Side-chain edits to a minibinder for a bacterial YgjP-like protein

The target is a bacterial protein containing a YgjP-like metallopeptidase domain, and the sequence used here may be just one domain of it. The site is a largely helical patch of nonpolar and aromatic side chains, bordered by loops and a few polar residues. All structures and outcomes below were computed, so every statement about binding is a prediction and none is a measurement.

Target sequence: MLNAVTKKSIAYWDDADDLRWAVRHWASKINVNLAEIHLRLMTQKWASISTRGRLTLNTELLEVPRHLGEYVIVHELVHLLVPNHGKVFKSFMSAYMPDWEVCDDALKDYVAIAR

Starting binder, 76 residues: SLPFAFADGLSAEEQIELLAQLLKEIEEYMEEIKEKIKKQKPGSERAKYLKAILARVKNSYEKWKKVYEEYKKAAQ

Here is the predicted structure of the unmutated complex.
Amino acid sequence: MLNAVTKKSIAYWDDADDLRWAVRHWASKINVNLAEIHLRLMTQKWASISTRGRLTLNTELLEVPRHLGEYVIVHELVHLLVPNHGKVFKSFMSAYMPDWEVCDDALKDYVAIAR
Amino acid sequence: SLPFAFADGLSAEEQIELLAQLLKEIEEYMEEIKEKIKKQKPGSERAKYLKAILARVKNSYEKWKKVYEEYKKAAQ
């Protein structure tokens, strides 16, 4: 149940290309360059990003509401600016996605599931 | 449109203040990174990494500074 984003309906991803497009869109807004974008089934996490800008997204994000998936994307991209979760990381998140803390809490209702 | 949005309903003055605070935090962060670089062996992998972060943060700072100046101009 998403309280802050939608009250009556929840938007989802159309397909993997939709996810890739959102990554490129957010990378442009944040003004960071990605070396690679990979979609893979992952255990125990939604995404990862390398120091050189290799982003890996869990394909399970396709089953998560769109806005929460965008939060995951923004979260990983901001790590190219701030490699920890301190004050400055939170400031960047608030600047790019003011409701990021609500998204983070809501994402806890979903589990990145290994089979 | 602008590269970010604070919560809906903020006045122009409130948005300008939040932008000013963001810029100040980024400036302090850039100084922290510069100090960390000074502590690294020149040419080390960690020095290269910190310089890459600094370059990305500087690009972000300039983008937010432009937004801030646009908001201030619009409020005059």
């Amino acid at each position: 149940m998403l309280n802050a984003v939608t009250k009556k309906s929840i938007a989802y991803w159309d397909d993997a290309d939709d996810l890739r497009w959102a990554v490129r869109h957010w990378a442009s807004k944040i003004n960071v360059n990605l070396a690679e974008i990979h979609l893979r089934l992952m255990t125990q996490k939604w995404a990862s990003i390398s120091t050189r800008g290799r982003l890996t997204l869990n394909t399970e994000l396709l089953e998560v509401p769109r806005h929460l998936g965008e939060y995951v994307i923004v979260h990983e991209l901001v790590h190219l600016l701030v490699p920890n979760h301190g004050k400055v990381f939170k400031s960047f998140m608030s600047a790019y996605m003011p409701d990021w803390e609500v998204c983070d809490d809501a994402l806890k209702d979903y589990v990145a599931i290994a089979r | 449109s602008l590269p970010f949005a604070f919560a809906d309903g903020l006045s122009a003055e409130e948005q300008i203040e939040l932008l000013a605070q963001l810029l100040k935090e980024i400036e302090e962060y850039m100084e922290e990174i510069k100090e960390k670089i000074k502590k690294q062996k020149p040419g080390s992998e960690r020095a290269k990494y910190l310089k890459a972060i600094l370059a990305r943060v500087k690009n972000s700072y300039e983008k937010w500074k432009k937004v801030y100046e646009e908001y201030k101009k619009a409020a005059q």

The binder met the target with two helices and a loop near its N-terminus. The first helix lay against the target's Leu81, Val82, Lys87, Val88, Ser91 and Phe92. The second ran from the target's Thr51 and Pro83, past Leu80 and Leu81, to Lys29, Ala95 and Tyr96. Each trial edited the current lead, meaning the best binder so far, and was compared with it.

Trial 1. Arg56Lys changed a residue in the binder's second helix that packed against the target's Leu80 and hydrogen-bonded to the backbone of Thr51 and Leu80. The variant came out far behind in the prediction. Lysine only grazed the target's Leu80 and Leu81, both hydrogen bonds were gone, and the binder's Ile53 lost contact with the target's Pro83. Since the charge was preserved, the position probably depended on arginine's broad guanidinium group, which can donate hydrogen bonds in several directions.

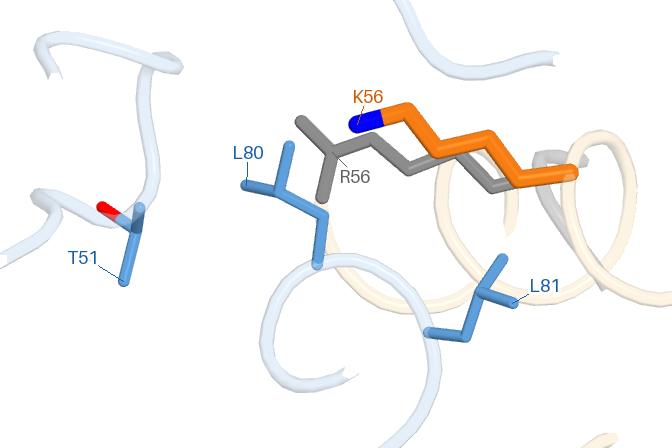
Arg56Lys near the target's Thr51, Leu80 and Leu81, with the old side chain in gray, the new one in orange and target residues in blue. Here and below, any dashes link polar atoms that lie close in one sampled model; the text goes by what most predictions agree on, which may be fewer bonds.

Trial 2. Arg56Gly removed the side chain that reached the target's Thr51 and Leu80. Predicted binding was greatly reduced. Glycine made only a faint contact with the target's Leu81, and the binder's Ile53 again came off Pro83, although its Leu22 picked up the target's Ala95. The missing hydrogen bonds and packing were the likely cause, perhaps compounded by glycine's tendency to loosen a helix.

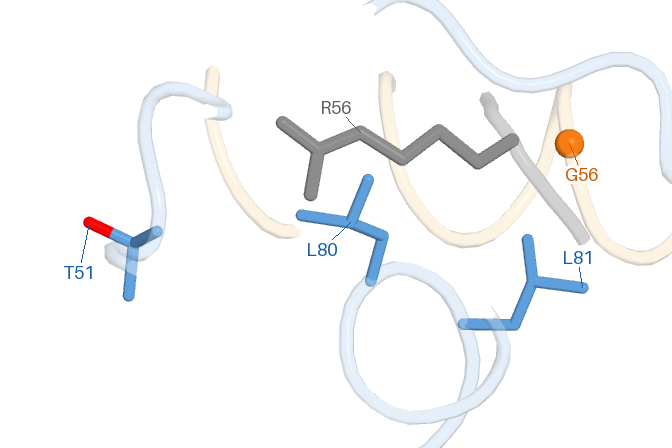
Arg56Gly, shown with the target's Thr51, Leu80 and Leu81.

Trial 3. Ala7Gln altered the binder's N-terminal loop, where alanine just brushed the target's Pro98. Predicted binding was essentially unchanged, and the edit was not kept. Glutamine found no lasting partner on the target, which suggested that the original contact had been worth little.

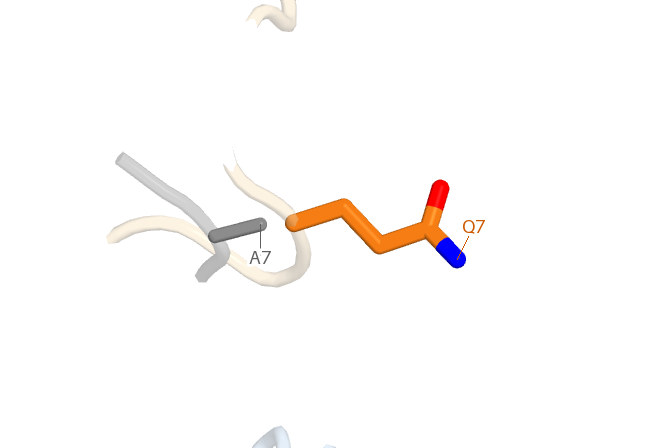
Ala7Gln, with no target residue near enough to be drawn.

Trial 4. Ala5Leu enlarged another residue in that loop, one in light contact with the target's Ala95 and Pro98. The modelled interface was about as good as before, so the current lead stayed. Leucine merely skimmed the target's Pro98. Extra nonpolar bulk generally pays when it becomes buried, and this side chain apparently had nowhere to settle.

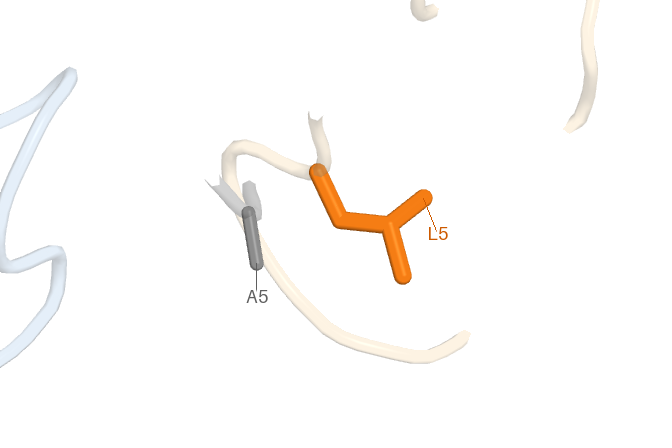
Ala5Leu, which had no target residue close enough to show.

Trial 5. Arg56Leu put a nonpolar side chain in place of the arginine that bonded to the target's backbone at Thr51 and Leu80. The edit was computed to be strongly unfavorable. Leucine packed against the target's Val32 instead, and the contact between the binder's Ile53 and the target's Pro83 disappeared once more. Leucine suits a helix well, so a loosened helix could hardly account for all three results at this position. Their common feature was the loss of arginine's backbone hydrogen bonds and the packing around them.

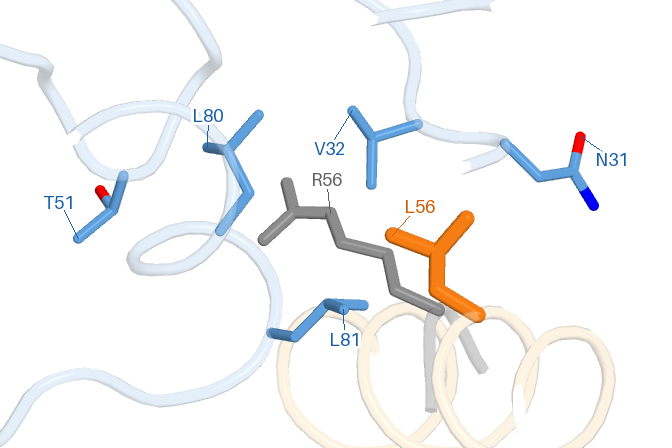
Arg56Leu among the target's Asn31, Val32, Thr51, Leu80 and Leu81.

Trial 6. Ala12Leu changed a residue in the binder's first helix that had no stable contact with the target. The variant came out level in the prediction and was set aside. Leucine did not reach the target either, so the position seemed to lie outside the interface.

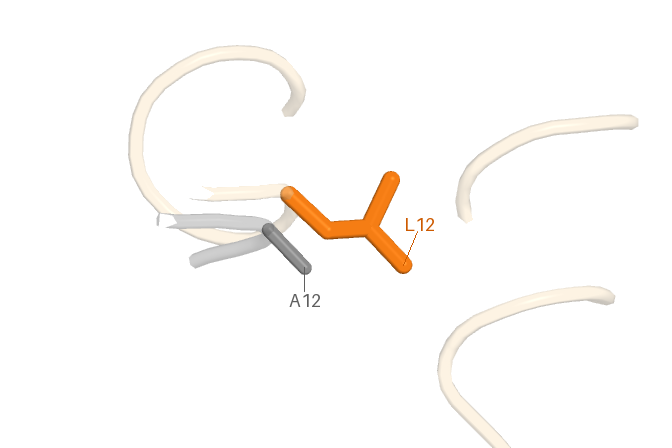
Ala12Leu, with no target residue within drawing range.

Trial 7. Ser60Gln lengthened a small polar residue in the binder's second helix that rested against the target's Phe92. It was predicted to improve binding, and the variant became the current lead. Glutamine kept the Phe92 contact, added packing against the target's Leu81, and hydrogen-bonded to both the Ile30 backbone and Tyr96. The binder's Lys63 also gained a hydrogen bond to the target's Tyr96, while its Arg56 lost the one to Thr51. Glutamine probably fitted because its methylene groups could lie on the nonpolar surface while its amide reached polar partners too distant for serine.

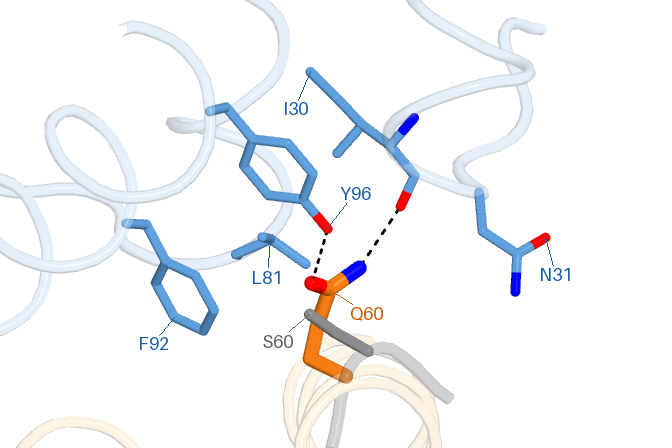
Ser60Gln with the target's Ile30, Asn31, Leu81, Phe92 and Tyr96.

Trial 8. Trp64Phe placed a smaller aromatic ring in the binder's second helix, where tryptophan packed against the target's Ala95 and Tyr96. The modelled interface deteriorated. Phenylalanine still touched both residues and reached the target's Phe92 too, but the binder's Lys63 lost its hydrogen bond to Tyr96. Touching more residues did not make up for the change, possibly because the larger indole covered the patch better and helped position its neighbors.

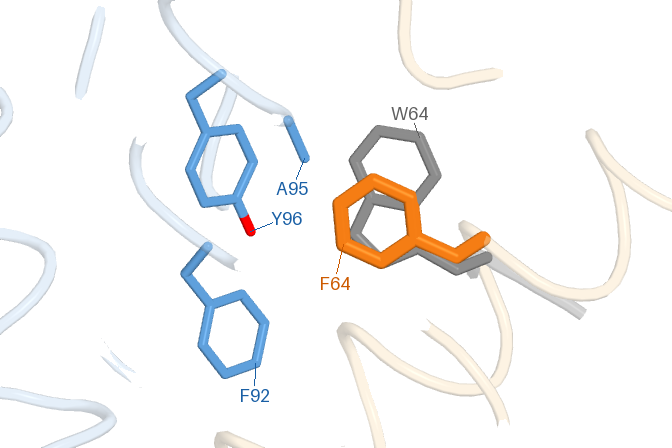
Trp64Phe beside the target's Phe92, Ala95 and Tyr96.

Trial 9. Trp64Leu exchanged the same ring, lying on the target's Ala95 and Tyr96, for a branched aliphatic side chain. Predicted binding fell sharply. Leucine held no consistent contact with the target. The binder also lost the salt bridge from its Glu25 to the target's Lys87 and the hydrogen bond from its Lys63 to Tyr96. In return, Lys63 packed against the target's Asn31 and Arg56 regained its bond to Thr51. Hydrophobicity alone was evidently insufficient, and the position seemed to need the reach and flat face of a ring.

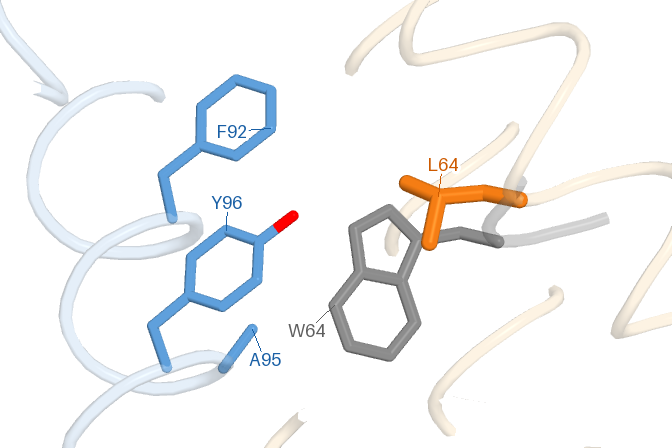
Trp64Leu and the target's Phe92, Ala95 and Tyr96.

Trial 10. Tyr49Ile/Ile53Gly changed two residues a turn apart in the binder's second helix, where Tyr49 packed against the target's Thr51 and Ile53 against Pro83. The pair was predicted to impair binding severely. Neither new residue stayed in touch with the target, and the binder's Arg56 stopped packing against Leu80. The shorter side chains probably left this end of the helix unsupported, and glycine may have destabilized it, but the loss could not be divided between the two edits.

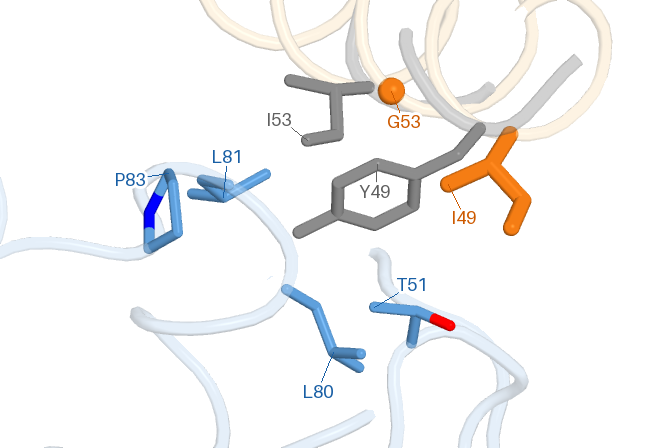
Tyr49Ile/Ile53Gly, shown with the target's Thr51, Leu80, Leu81 and Pro83.

Trial 11. Ala5Pro/Asp8Asn altered the binder's N-terminal loop, where Ala5 grazed the target's Pro98 and Asp8 had no regular partner. This variant came out ahead in the prediction and became the current lead, carrying both edits along with Gln60. Proline only brushed the target's Ala95, asparagine remained out of contact, and the binder's Arg56 recovered its hydrogen bond to the Thr51 backbone. These contacts did not clearly explain the gain. Proline may have stiffened the loop, or removing a negative charge may have helped, but neither edit was tried alone.

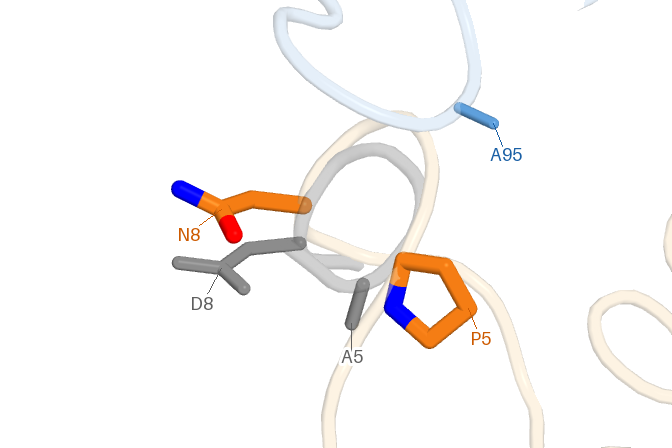
Ala5Pro/Asp8Asn with the target's Ala95.

Trial 12. Trp64Phe was applied to the new lead, in which tryptophan both packed against the target's Ala95 and Tyr96 and hydrogen-bonded to Tyr96. The edit was computed to be unfavorable, as it had been earlier. Phenylalanine packed against the target's Phe92, Ala95 and Tyr96, but it has no ring NH with which to make the hydrogen bond. The binder's Gln60 lost contact with Phe92, and its Lys63 lost the bond to Tyr96. Since phenylalanine had also fallen short when tryptophan showed no such bond, ring size and shape probably mattered as well.

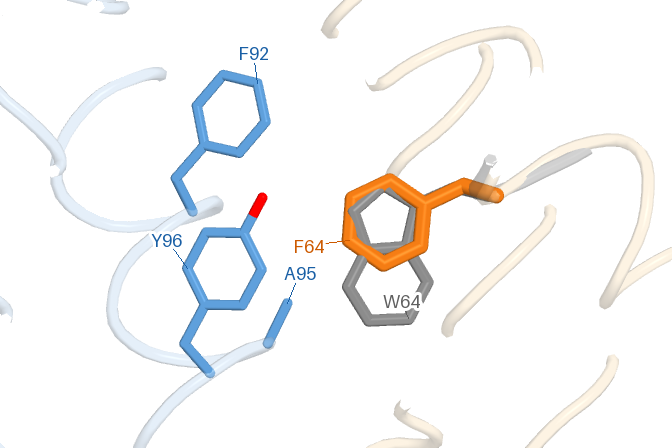
Trp64Phe in the later lead, beside the target's Phe92, Ala95 and Tyr96.

Trial 13. Lys63Met removed a charge from the binder's second helix, where lysine hydrogen-bonded to the target's Lys29 backbone and to Tyr96. The prediction showed no appreciable change in binding, and lysine was retained. Methionine gave up both bonds and packed against the target's Tyr96, while the binder's Arg56 lost its bond to Thr51. The new packing may have offset the polar losses, or lysine's bonds may have contributed little to begin with.

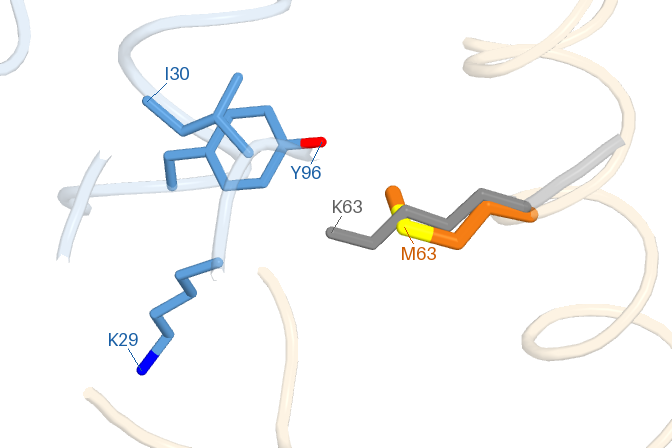
Lys63Met near the target's Lys29, Ile30 and Tyr96.

Trial 14. Trp64Ser put a small polar residue in place of the indole that covered the target's Ala95 and bonded to Tyr96. The modelled interface deteriorated markedly. Serine made no sustained contact, and the binder lost the hydrogen bonds from its Gln60 to the target's Ile30 and from its Lys63 to Tyr96. New contacts formed between the binder's Phe4, Asn59 and Lys63 and the target's Ala95, Asn31 and Ser28, respectively, without compensating. Taken together, the edits at position 64 suggested that a large aromatic ring anchored this end of the helix.

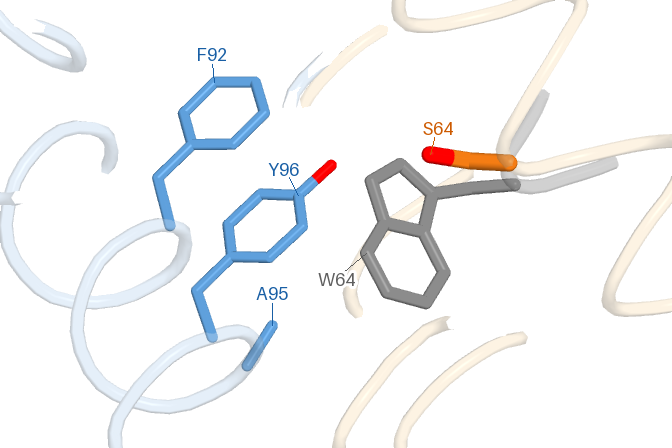
Trp64Ser facing the target's Phe92, Ala95 and Tyr96.

Trial 15. Asn59Lys added a positive charge to the binder's second helix, at a residue in marginal contact with the target's Asn31. The edit was computed to be roughly neutral and was not carried forward. Lysine engaged Asn31 just as loosely, as might be expected at the rim of an interface. The bond from the binder's Arg56 to the target's Thr51 dropped out again, suggesting that this particular bond could come and go at little cost.

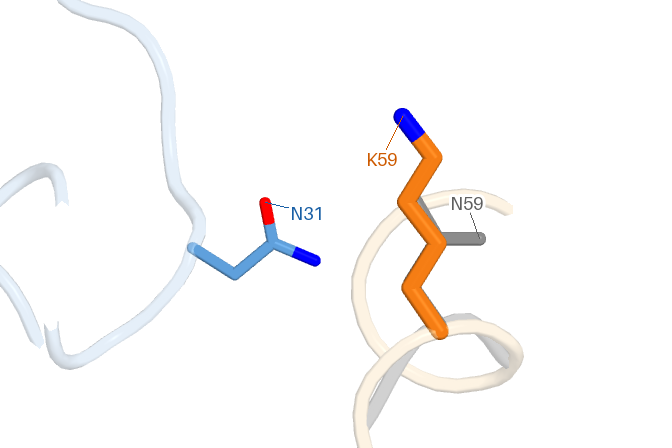
Asn59Lys next to the target's Asn31.

Trial 16. Glu25Met replaced an acidic residue in the binder's first helix that packed against the target's Lys87, formed a salt bridge with it and hydrogen-bonded to Ser91. The variant came out behind in the prediction. Methionine packed against the target's Lys87, Val88 and Ser91 but made neither polar interaction. A carboxylate probably suited the neighboring amine and hydroxyl better than added nonpolar surface did.

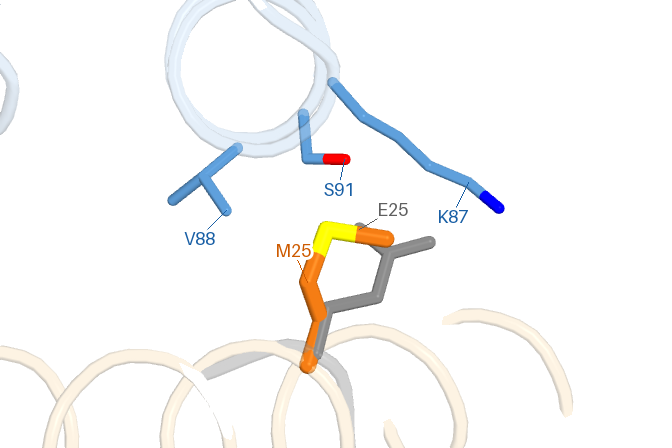
Glu25Met with the target's Lys87, Val88 and Ser91.

The best design overall was the lead from trial 11, which differed from the start by Ala5Pro/Asp8Asn/Ser60Gln. It came out far ahead of the starting binder in the prediction, and its interface was modelled with confidence.

Final binder: SLPFPFANGLSAEEQIELLAQLLKEIEEYMEEIKEKIKKQKPGSERAKYLKAILARVKNQYEKWKKVYEEYKKAAQ

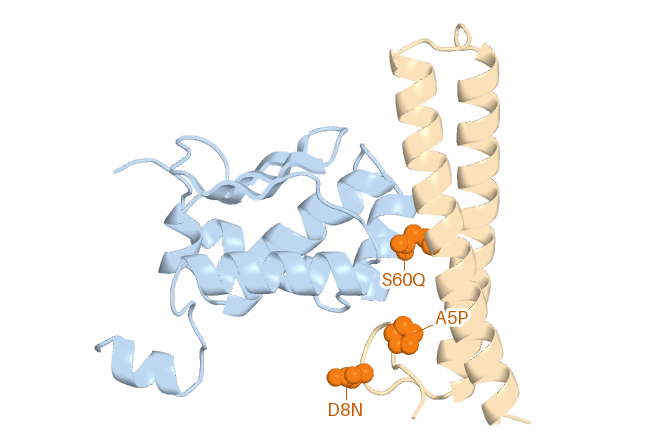
The whole final complex, with the target in pale blue, the binder in pale orange and the side chains that differ from the start as orange spheres.

For this target, the predictions favored a binder whose second helix carried arginine at 56, to bond with the target's backbone around Leu80, and tryptophan at 64, to cover Ala95 and Tyr96. Between them, glutamine at 60 did better than serine, combining packing on the target's Leu81 and Phe92 with hydrogen bonds to Ile30 and Tyr96. The predictions also favored keeping the binder's Tyr49 and Ile53, tested only as a pair, against the target's Thr51 and Pro83, and its Glu25 opposite Lys87 and Ser91. The binder's Phe6, Leu22, Ile26, Tyr29 and Val57 supplied further packing but were never edited.

Pro5 and Asn8 in the binder's loop were favored together for reasons that remained unclear, while positions 7, 12, 59 and 63 tolerated the one substitution each received. The changes to avoid, according to the predictions, were shrinking Trp64, cutting back Tyr49 and Ile53 together, trading the polar groups of Arg56 or Glu25 for nonpolar ones, and assuming that lysine could stand in for arginine.